Side-chain replacements in a minibinder against a Gemmatimonadota RNA-binding protein

The starting design was a 90-residue minibinder whose two helices lay across an RNA-binding protein from Gemmatimonadota, reaching from its helical region to its strands.

Target sequence: MPNGPDSPERLADLLTQFLKRSGIDARVKQAAVLEQWGALVGPQIAAVTRPLSITEDGTLFVAVRSHTWMSELTMMERELLASINRITGDKPIHRLRWTLMR

Starting binder sequence: SYVTKADKEAILSEAPEPLEKPRELEREAEEVAEKIEEVEEEYAEAPSEELEEELAELHAKHHRLFIGSLIFILASIAAVVARVLRRRNQ

In silico complex, binder last:
Amino acid sequence: MPNGPDSPERLADLLTQFLKRSGIDARVKQAAVLEQWGALVGPQIAAVTRPLSITEDGTLFVAVRSHTWMSELTMMERELLASINRITGDKPIHRLRWTLMR
Amino acid sequence: SYVTKADKEAILSEAPEPLEKPRELEREAEEVAEKIEEVEEEYAEAPSEELEEELAELHAKHHRLFIGSLIFILASIAAVVARVLRRRNQ
């Protein structure tokens, strides 16, 4: 068992500890949100949106195709955040901010 | 593959230096995020096409800084892993 004081650890476990100790674990998980956007929000929403970036305080900026979709998605914010946060770990995204695709 | 306790400490003690560039970009991104919030407040008070264009440029800048930081983070992780592997082969 690789958990004793002198036991070797798997490389994957070491990388996880490195990411947490260095403070970048949350940032790596945030990148996964952008990569997995379609799976997290579904193909219909993914077709009309593009995730842009995430702020330090946990705001995700999303570009949206139209004002009509912006209104619909704003009403779904709690459901979307719940889905997104299945993969964000210890630093969840707290808020979505919508901007029009230009 | 497995790593020893000594390898673990070497990797963890060397992490800060590879992360200087990503953290610099993240600080710049936070300055842009603050500017976005300020411009959004101005837009809510007095919407205009000029403010919409400014917001679009700020979002594009934040996106580039965010992606750039992620790219350097990945490079930093790869560099740390490569150093561990070279030490084990020496």
């Amino acid at each position: 068992m690789p958990n004793g004081p002198d036991s070797p650890e798997r490389l994957a476990d070491l990388l996880t500890q490195f990411l947490k100790r260095s403070g970048i674990d949350a940032r790596v998980k945030q990148a996964a949100v952008l990569e997995q956007w379609g799976a997290l929000v579904g193909p219909q929403i993914a077709a009309v949106t593009r995730p842009l970036s995430i702020t330090e305080d946990g705001t995700l900026f999303v570009a949206v195709r139209s004002h009509t979709w912006m209104s619909e998605l704003t009403m779904m914010e709690r459901e979307l955040l719940a889905s997104i946060n299945r993969i964000t770990g210890d630093k969840p995204i707290h808020r979505l901010r919508w901007t029009l695709m230009r | 593959s497995y790593v020893t306790k000594a390898d673990k400490e070497a990797i963890l003690s060397e992490a800060p230096e590879p992360l200087e560039k990503p953290r610099e970009l993240e600080r710049e991104a936070e300055e842009v995020a603050e500017k976005i919030e300020e411009v959004e407040e101005e837009y809510a008070e007095a919407p205009s096409e000029e403010l919409e264009e400014e917001l679009a440029e700020l979002h594009a800048k934040h996106h580039r800084l965010f992606i750039g930081s992620l790219i350097f983070i990945l490079a930093s992780i790869a560099a740390v892993v490569a150093r561990v592997l070279r030490r084990r082969n020496q």

The binder's N-terminal loop made backbone hydrogen bonds with target Glu9 and Leu11, and hydrophobic residues from both helices covered target Leu14, Phe18 and Ile24. Near the middle, binder Phe66 sat between the target's helical and strand surfaces. Farther along, binder Glu40 and Glu52 paired with target Arg97 and Arg102. Nothing here was measured: both the structures and the effects on binding are computed predictions.

1. As a result of S1Q, predicted affinity was neither gained nor lost. Serine and glutamine made the same backbone hydrogen bond with target Leu11, which probably left the side chain little to contribute. Ser1 stayed.

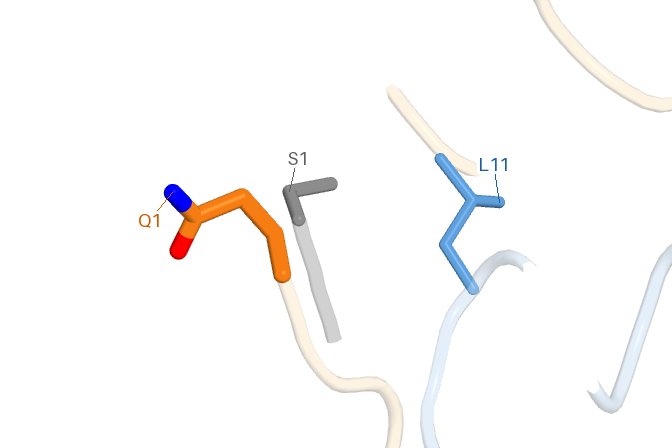
S1Q beside target Leu11, with the old side chain gray, the new one orange and the target blue. Throughout, dashed lines are the polar contacts of just the one model drawn; the description keeps to bonds found in a majority of the models.

2. For F66P, the prediction was that binding went sharply down. Phe66 had rested against target Arg27, Leu34, Ser53 and Ile54, whereas the mutant could not be placed reliably on the target. Proline removes both the ring and a backbone amide hydrogen, so it may have disturbed the second helix as well as the interface. It was discarded.

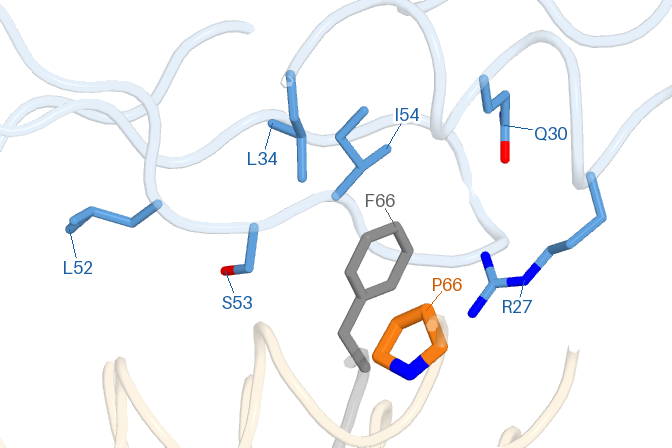
F66P with target Arg27, Leu34, Ser53 and Ile54.

3. The E52D mutant was expected to be about as able to bind as the starting design. The shorter aspartate kept the salt bridge to target Arg102, suggesting that either acid could reach it. Elsewhere, binder Lys5 gained a salt bridge to target Asp6, but the best design so far was unchanged.

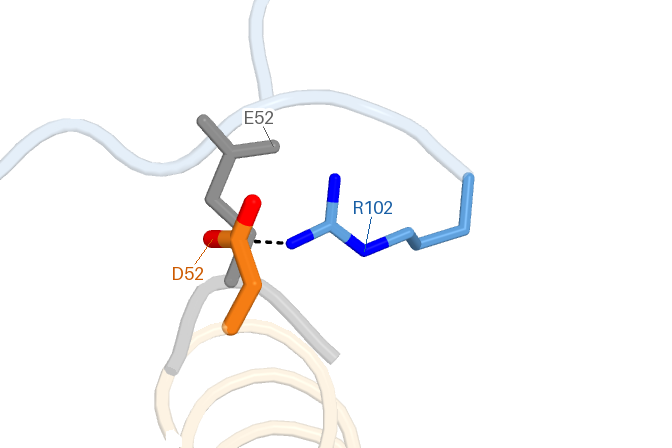
E52D beside target Arg102.

4. With H59V, modelled binding was essentially unaffected. Histidine had touched target Phe61 and Thr99, while valine reached only Phe61. Binder Ala56 lost target Arg102, and the second helix gained contacts with target Leu14, Leu15 and Phe18, perhaps in compensation. His59 was retained.

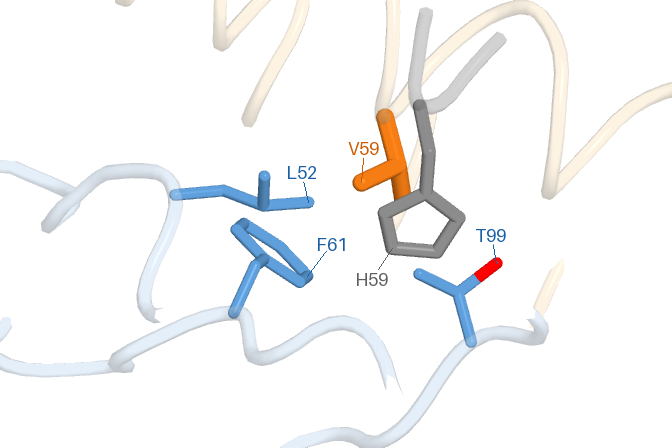
H59V with target Leu52, Phe61 and Thr99.

5. Edited by E52R+H59D+F66Y, the binder was predicted to bind far less strongly. No dependable arrangement of the complex emerged, so only the old contacts offered clues. Arg52 reversed the charge facing target Arg102, Asp59 put an acid near target Phe61, and Tyr66 added a hydroxyl at a largely hydrophobic contact. Any of these might have hurt, and none was kept.

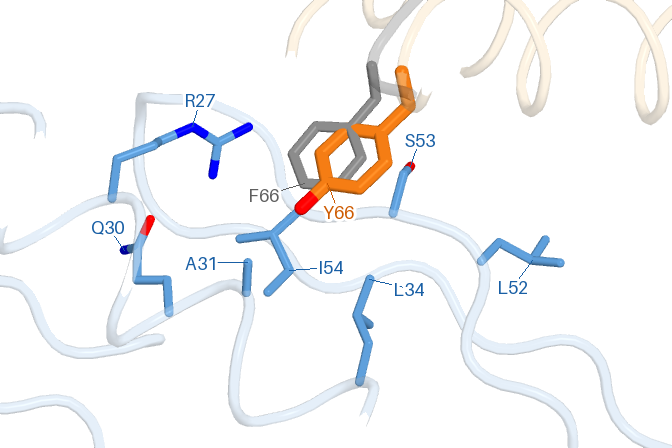
F66Y with target Arg27, Ala31, Leu34 and Ile54.

6. As a result of E9D+H63Q+F66H, much predicted affinity was lost. Again the binder's placement was uncertain. Its Glu9 had made no consistent contact, but His63 had hydrogen-bonded to the backbone of target Leu52, and Phe66 had occupied the middle of the interface. Those two positions were the likelier culprits, though the effects could not be separated. The starting design stood.

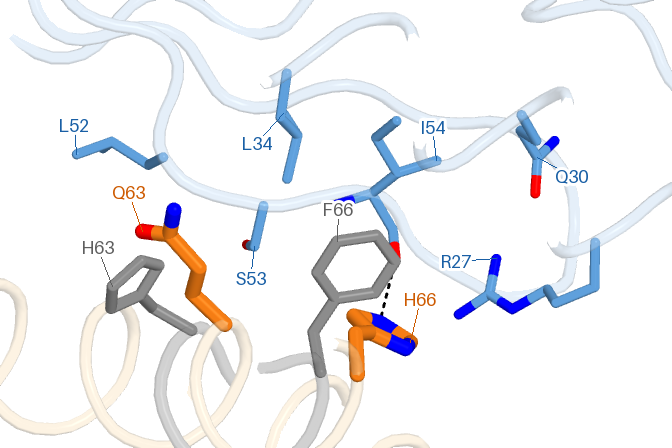
H63Q+F66H with target Arg27, Leu52, Ser53 and Ile54.

7. For P22Y, the computed call was that binding went up. Proline had made no lasting contact, whereas tyrosine lay against target Ile24. Covering that hydrophobic side chain may have helped, as may removing a proline from the first helix. Binder Lys5 also gained backbone hydrogen bonds with target Pro5 and Ser7. This became the best design so far.

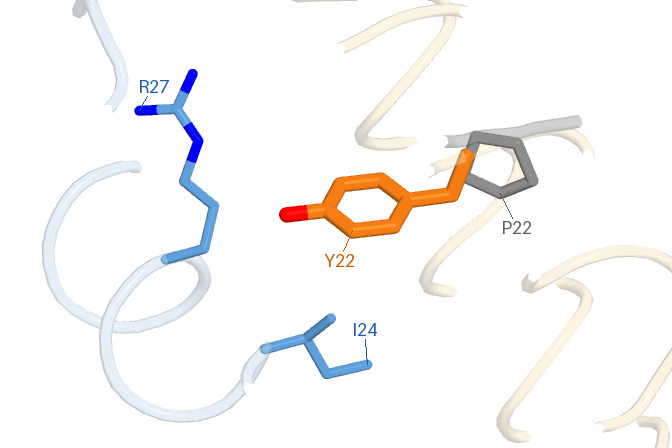
P22Y with target Ile24 and Arg27.

8. The I36F mutant was expected to be less able to bind than the P22Y design. Both side chains touched target Phe61, but with the larger one, binder His62 no longer nestled against target Ser53 and Phe61, and binder Ala56 lost target Arg102. The ring probably crowded its neighbours over the strands, and Ile36 stayed.

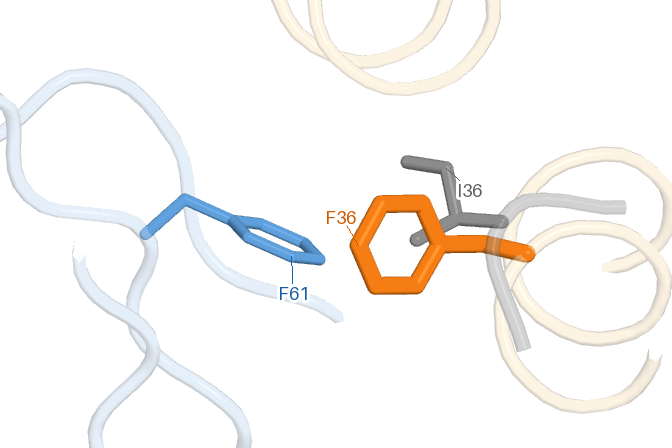
I36F beside target Phe61.

9. As for L19Q, predicted binding was little affected. Leucine had touched target Ser22, and glutamine met target Phe18 instead, while some contacts with target Pro5 and Asp6 disappeared elsewhere. The position seemed to tolerate a polar side chain, but the replacement was not adopted.

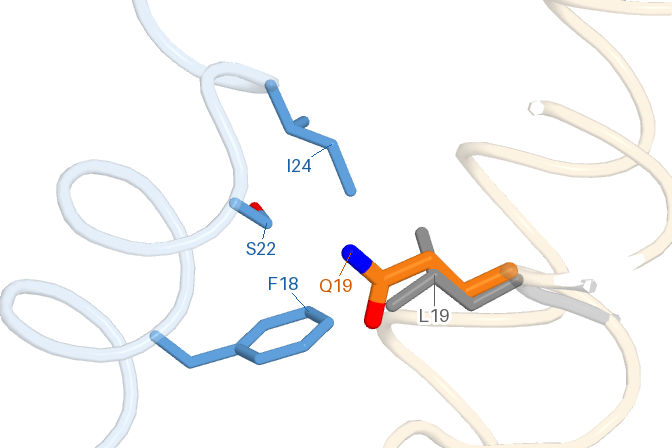
L19Q with target Phe18, Ser22 and Ile24.

10. Once given F66R, the binder was computed to bind far less strongly. In the best design so far, Phe66 contacted target Arg27, Ala31, Leu34, Ser53 and Ile54. Arginine kept only Ser53 and added a hydrogen bond to the backbone of target Leu52. That was apparently poor compensation for the lost hydrophobic packing, and a positive charge near target Arg27 may have added to the cost. The mutant was dropped.

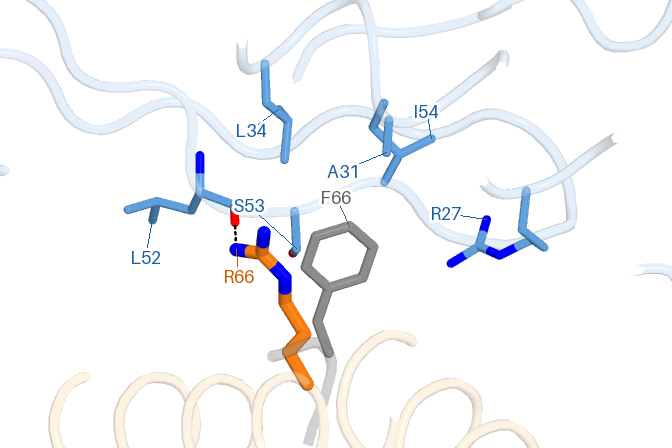
F66R with target Arg27, Leu34, Leu52 and Ser53.

11. H59R resulted in no real gain or loss of predicted affinity. Arginine remained against target Phe61 and gave up target Thr99, just as valine had. Quite different side chains could evidently serve here, so the histidine ring seemed dispensable, though it stayed in the design.

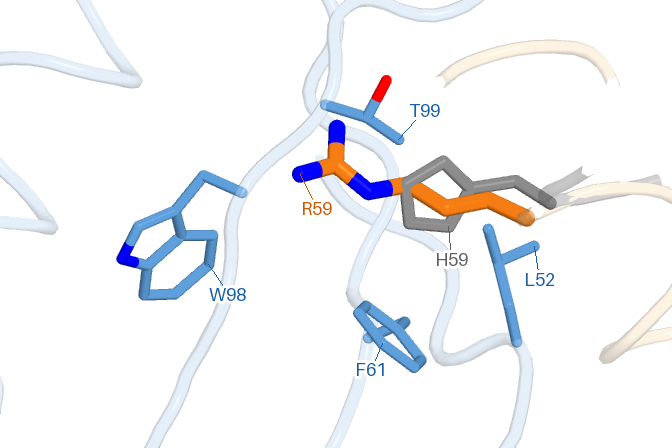
H59R with target Leu52, Phe61, Trp98 and Thr99.

12. The call for F66W was that modelled binding stayed flat. Tryptophan preserved the phenylalanine's contacts, reached target Gln30 and hydrogen-bonded to the backbone of target Ile54. There appeared to be room for a larger aromatic, but the extra contacts brought no clear benefit, and it was not carried forward.

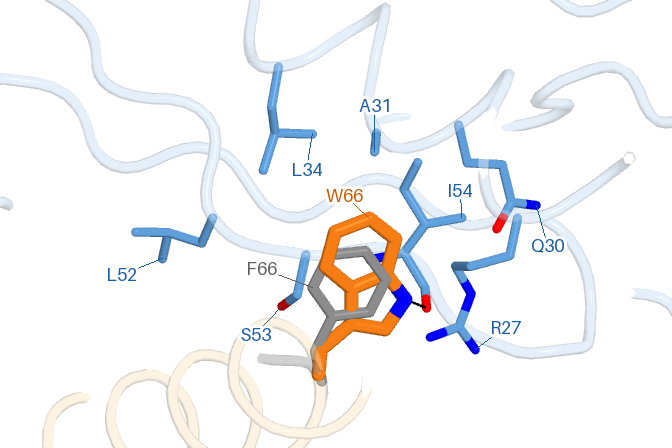
F66W with target Arg27, Gln30, Leu34 and Ile54.

13. The V80I mutant was predicted to be about as able to bind as the best design so far. Both residues lay against target Leu15 and Phe18, as suited an exchange between similar branched hydrophobic side chains. Binder Ile77 gained target Leu15, while binder Lys5 lost its backbone bonds to target Pro5 and Ser7. Val80 remained.

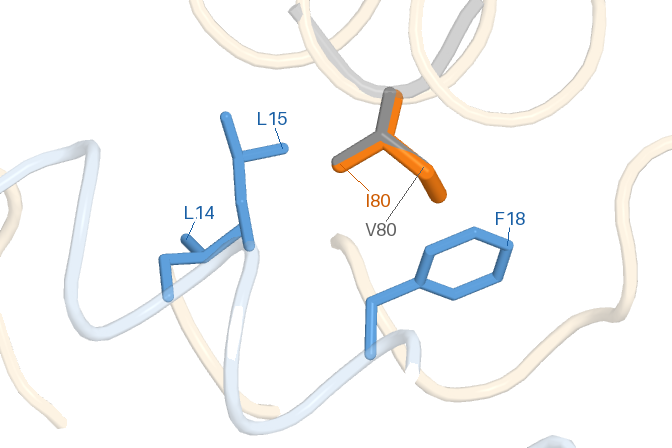
V80I with target Leu14, Leu15 and Phe18.

14. In the case of F66I, predicted binding improved. The local contacts did not explain this, since isoleucine retained only target Arg27. The benefit may have arisen elsewhere: binder Val3 and Ala15 gained contacts with target Leu11 and Phe18, respectively, and binder Glu37 formed a salt bridge with target Arg97. Position 66 seemed to need a hydrophobic residue compatible with a helix, though not necessarily a ring. P22Y+F66I became the best design so far.

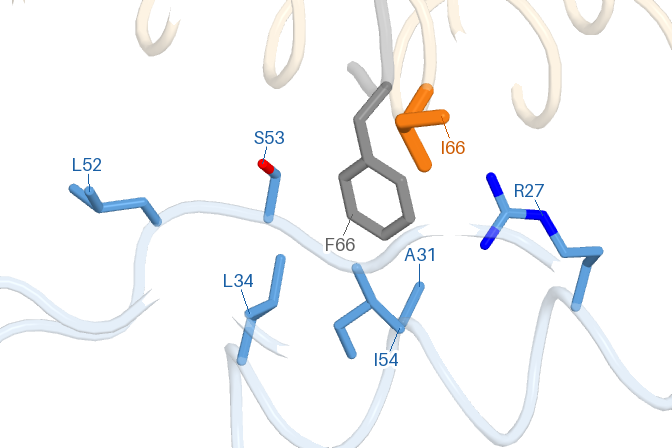
F66I with target Arg27, Ala31, Leu34 and Ile54.

15. With I11M added, the binder was expected to bind far less strongly. Isoleucine had only grazed target Leu14, and methionine settled against it. Although nearby contacts were gained, binder Ala15, Tyr22 and Glu40 lost their respective target partners Phe18, Ile24 and Arg97. The longer side chain may have shifted how the whole first helix sat. Ile11 was kept.

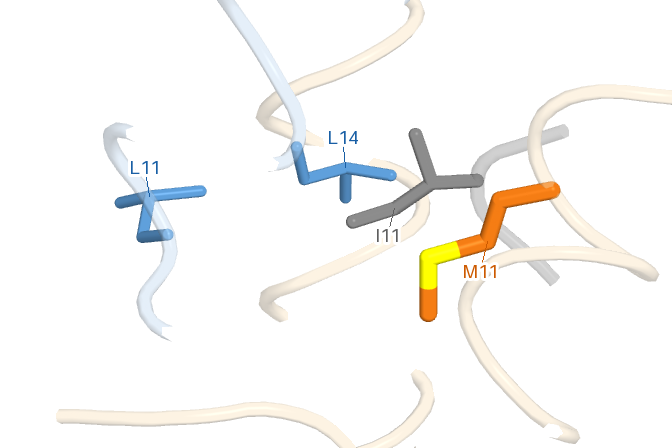
I11M with target Leu11 and Leu14.

16. As a result of A15L+E53D+I66F, predicted affinity was gained. Binder Leu15 offered target Phe18 a larger hydrophobic surface than alanine had. Asp53 formed a salt bridge with target Arg102, where glutamate had made no stable contact. The restored Phe66 added target Ala31, Ser53 and Ile54 to the Arg27 contact. No single replacement could be credited, particularly as isoleucine had outperformed phenylalanine when tried alone. All three were kept.

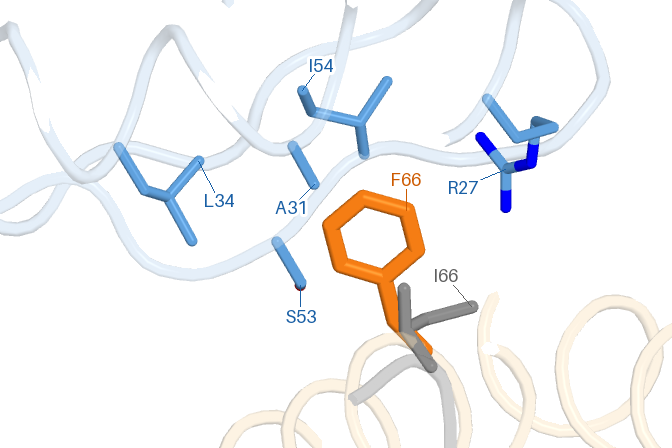
I66F with target Arg27, Ala31, Ser53 and Ile54.

The best design overall was therefore A15L+P22Y+E53D, with position 66 back at phenylalanine. It was predicted to bind far better than the starting design, and its interface was modelled with confidence.

Final binder sequence: SYVTKADKEAILSELPEPLEKYRELEREAEEVAEKIEEVEEEYAEAPSEELEDELAELHAKHHRLFIGSLIFILASIAAVVARVLRRRNQ

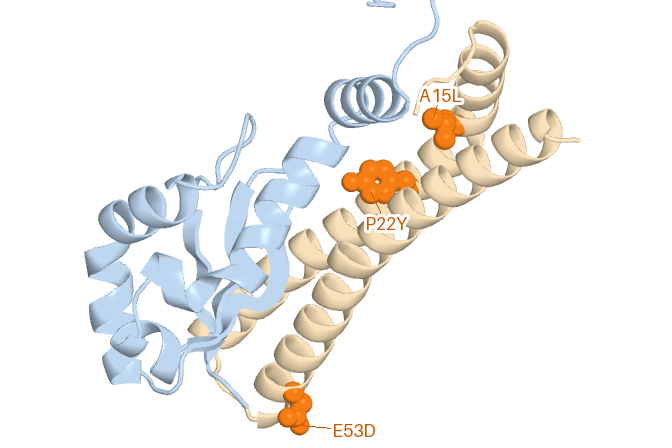
The whole final complex, with the target pale blue, the binder pale orange and the side chains of A15L+P22Y+E53D as orange spheres.

For this target, the predictions favored hydrophobic cover along the helical region, with binder Tyr22 on target Ile24 and binder Leu15 on target Phe18, next to an N-terminal loop held by backbone hydrogen bonds. At the centre they favored a hydrophobic residue at binder position 66, where phenylalanine, tryptophan and isoleucine all served. Over the strands, the favored design placed Ile36, His59 and His62 around target Phe61. Its acids met the target's arginines: binder Glu26, Glu37 and Glu40 paired with Arg27, Arg95 and Arg97, and binder Glu52 and Asp53 with Arg102. Tyr22 was supported on its own, but binder Leu15 and Asp53 only in combination.

Binder positions 1, 19, 52, 59 and 80 tolerated the single replacements tried. The predictions argued against proline or arginine at 66, phenylalanine at 36 and methionine at 11. The last two touched the target but cost contacts elsewhere, so the side chains to prefer were those that let the rest of the interface stay seated.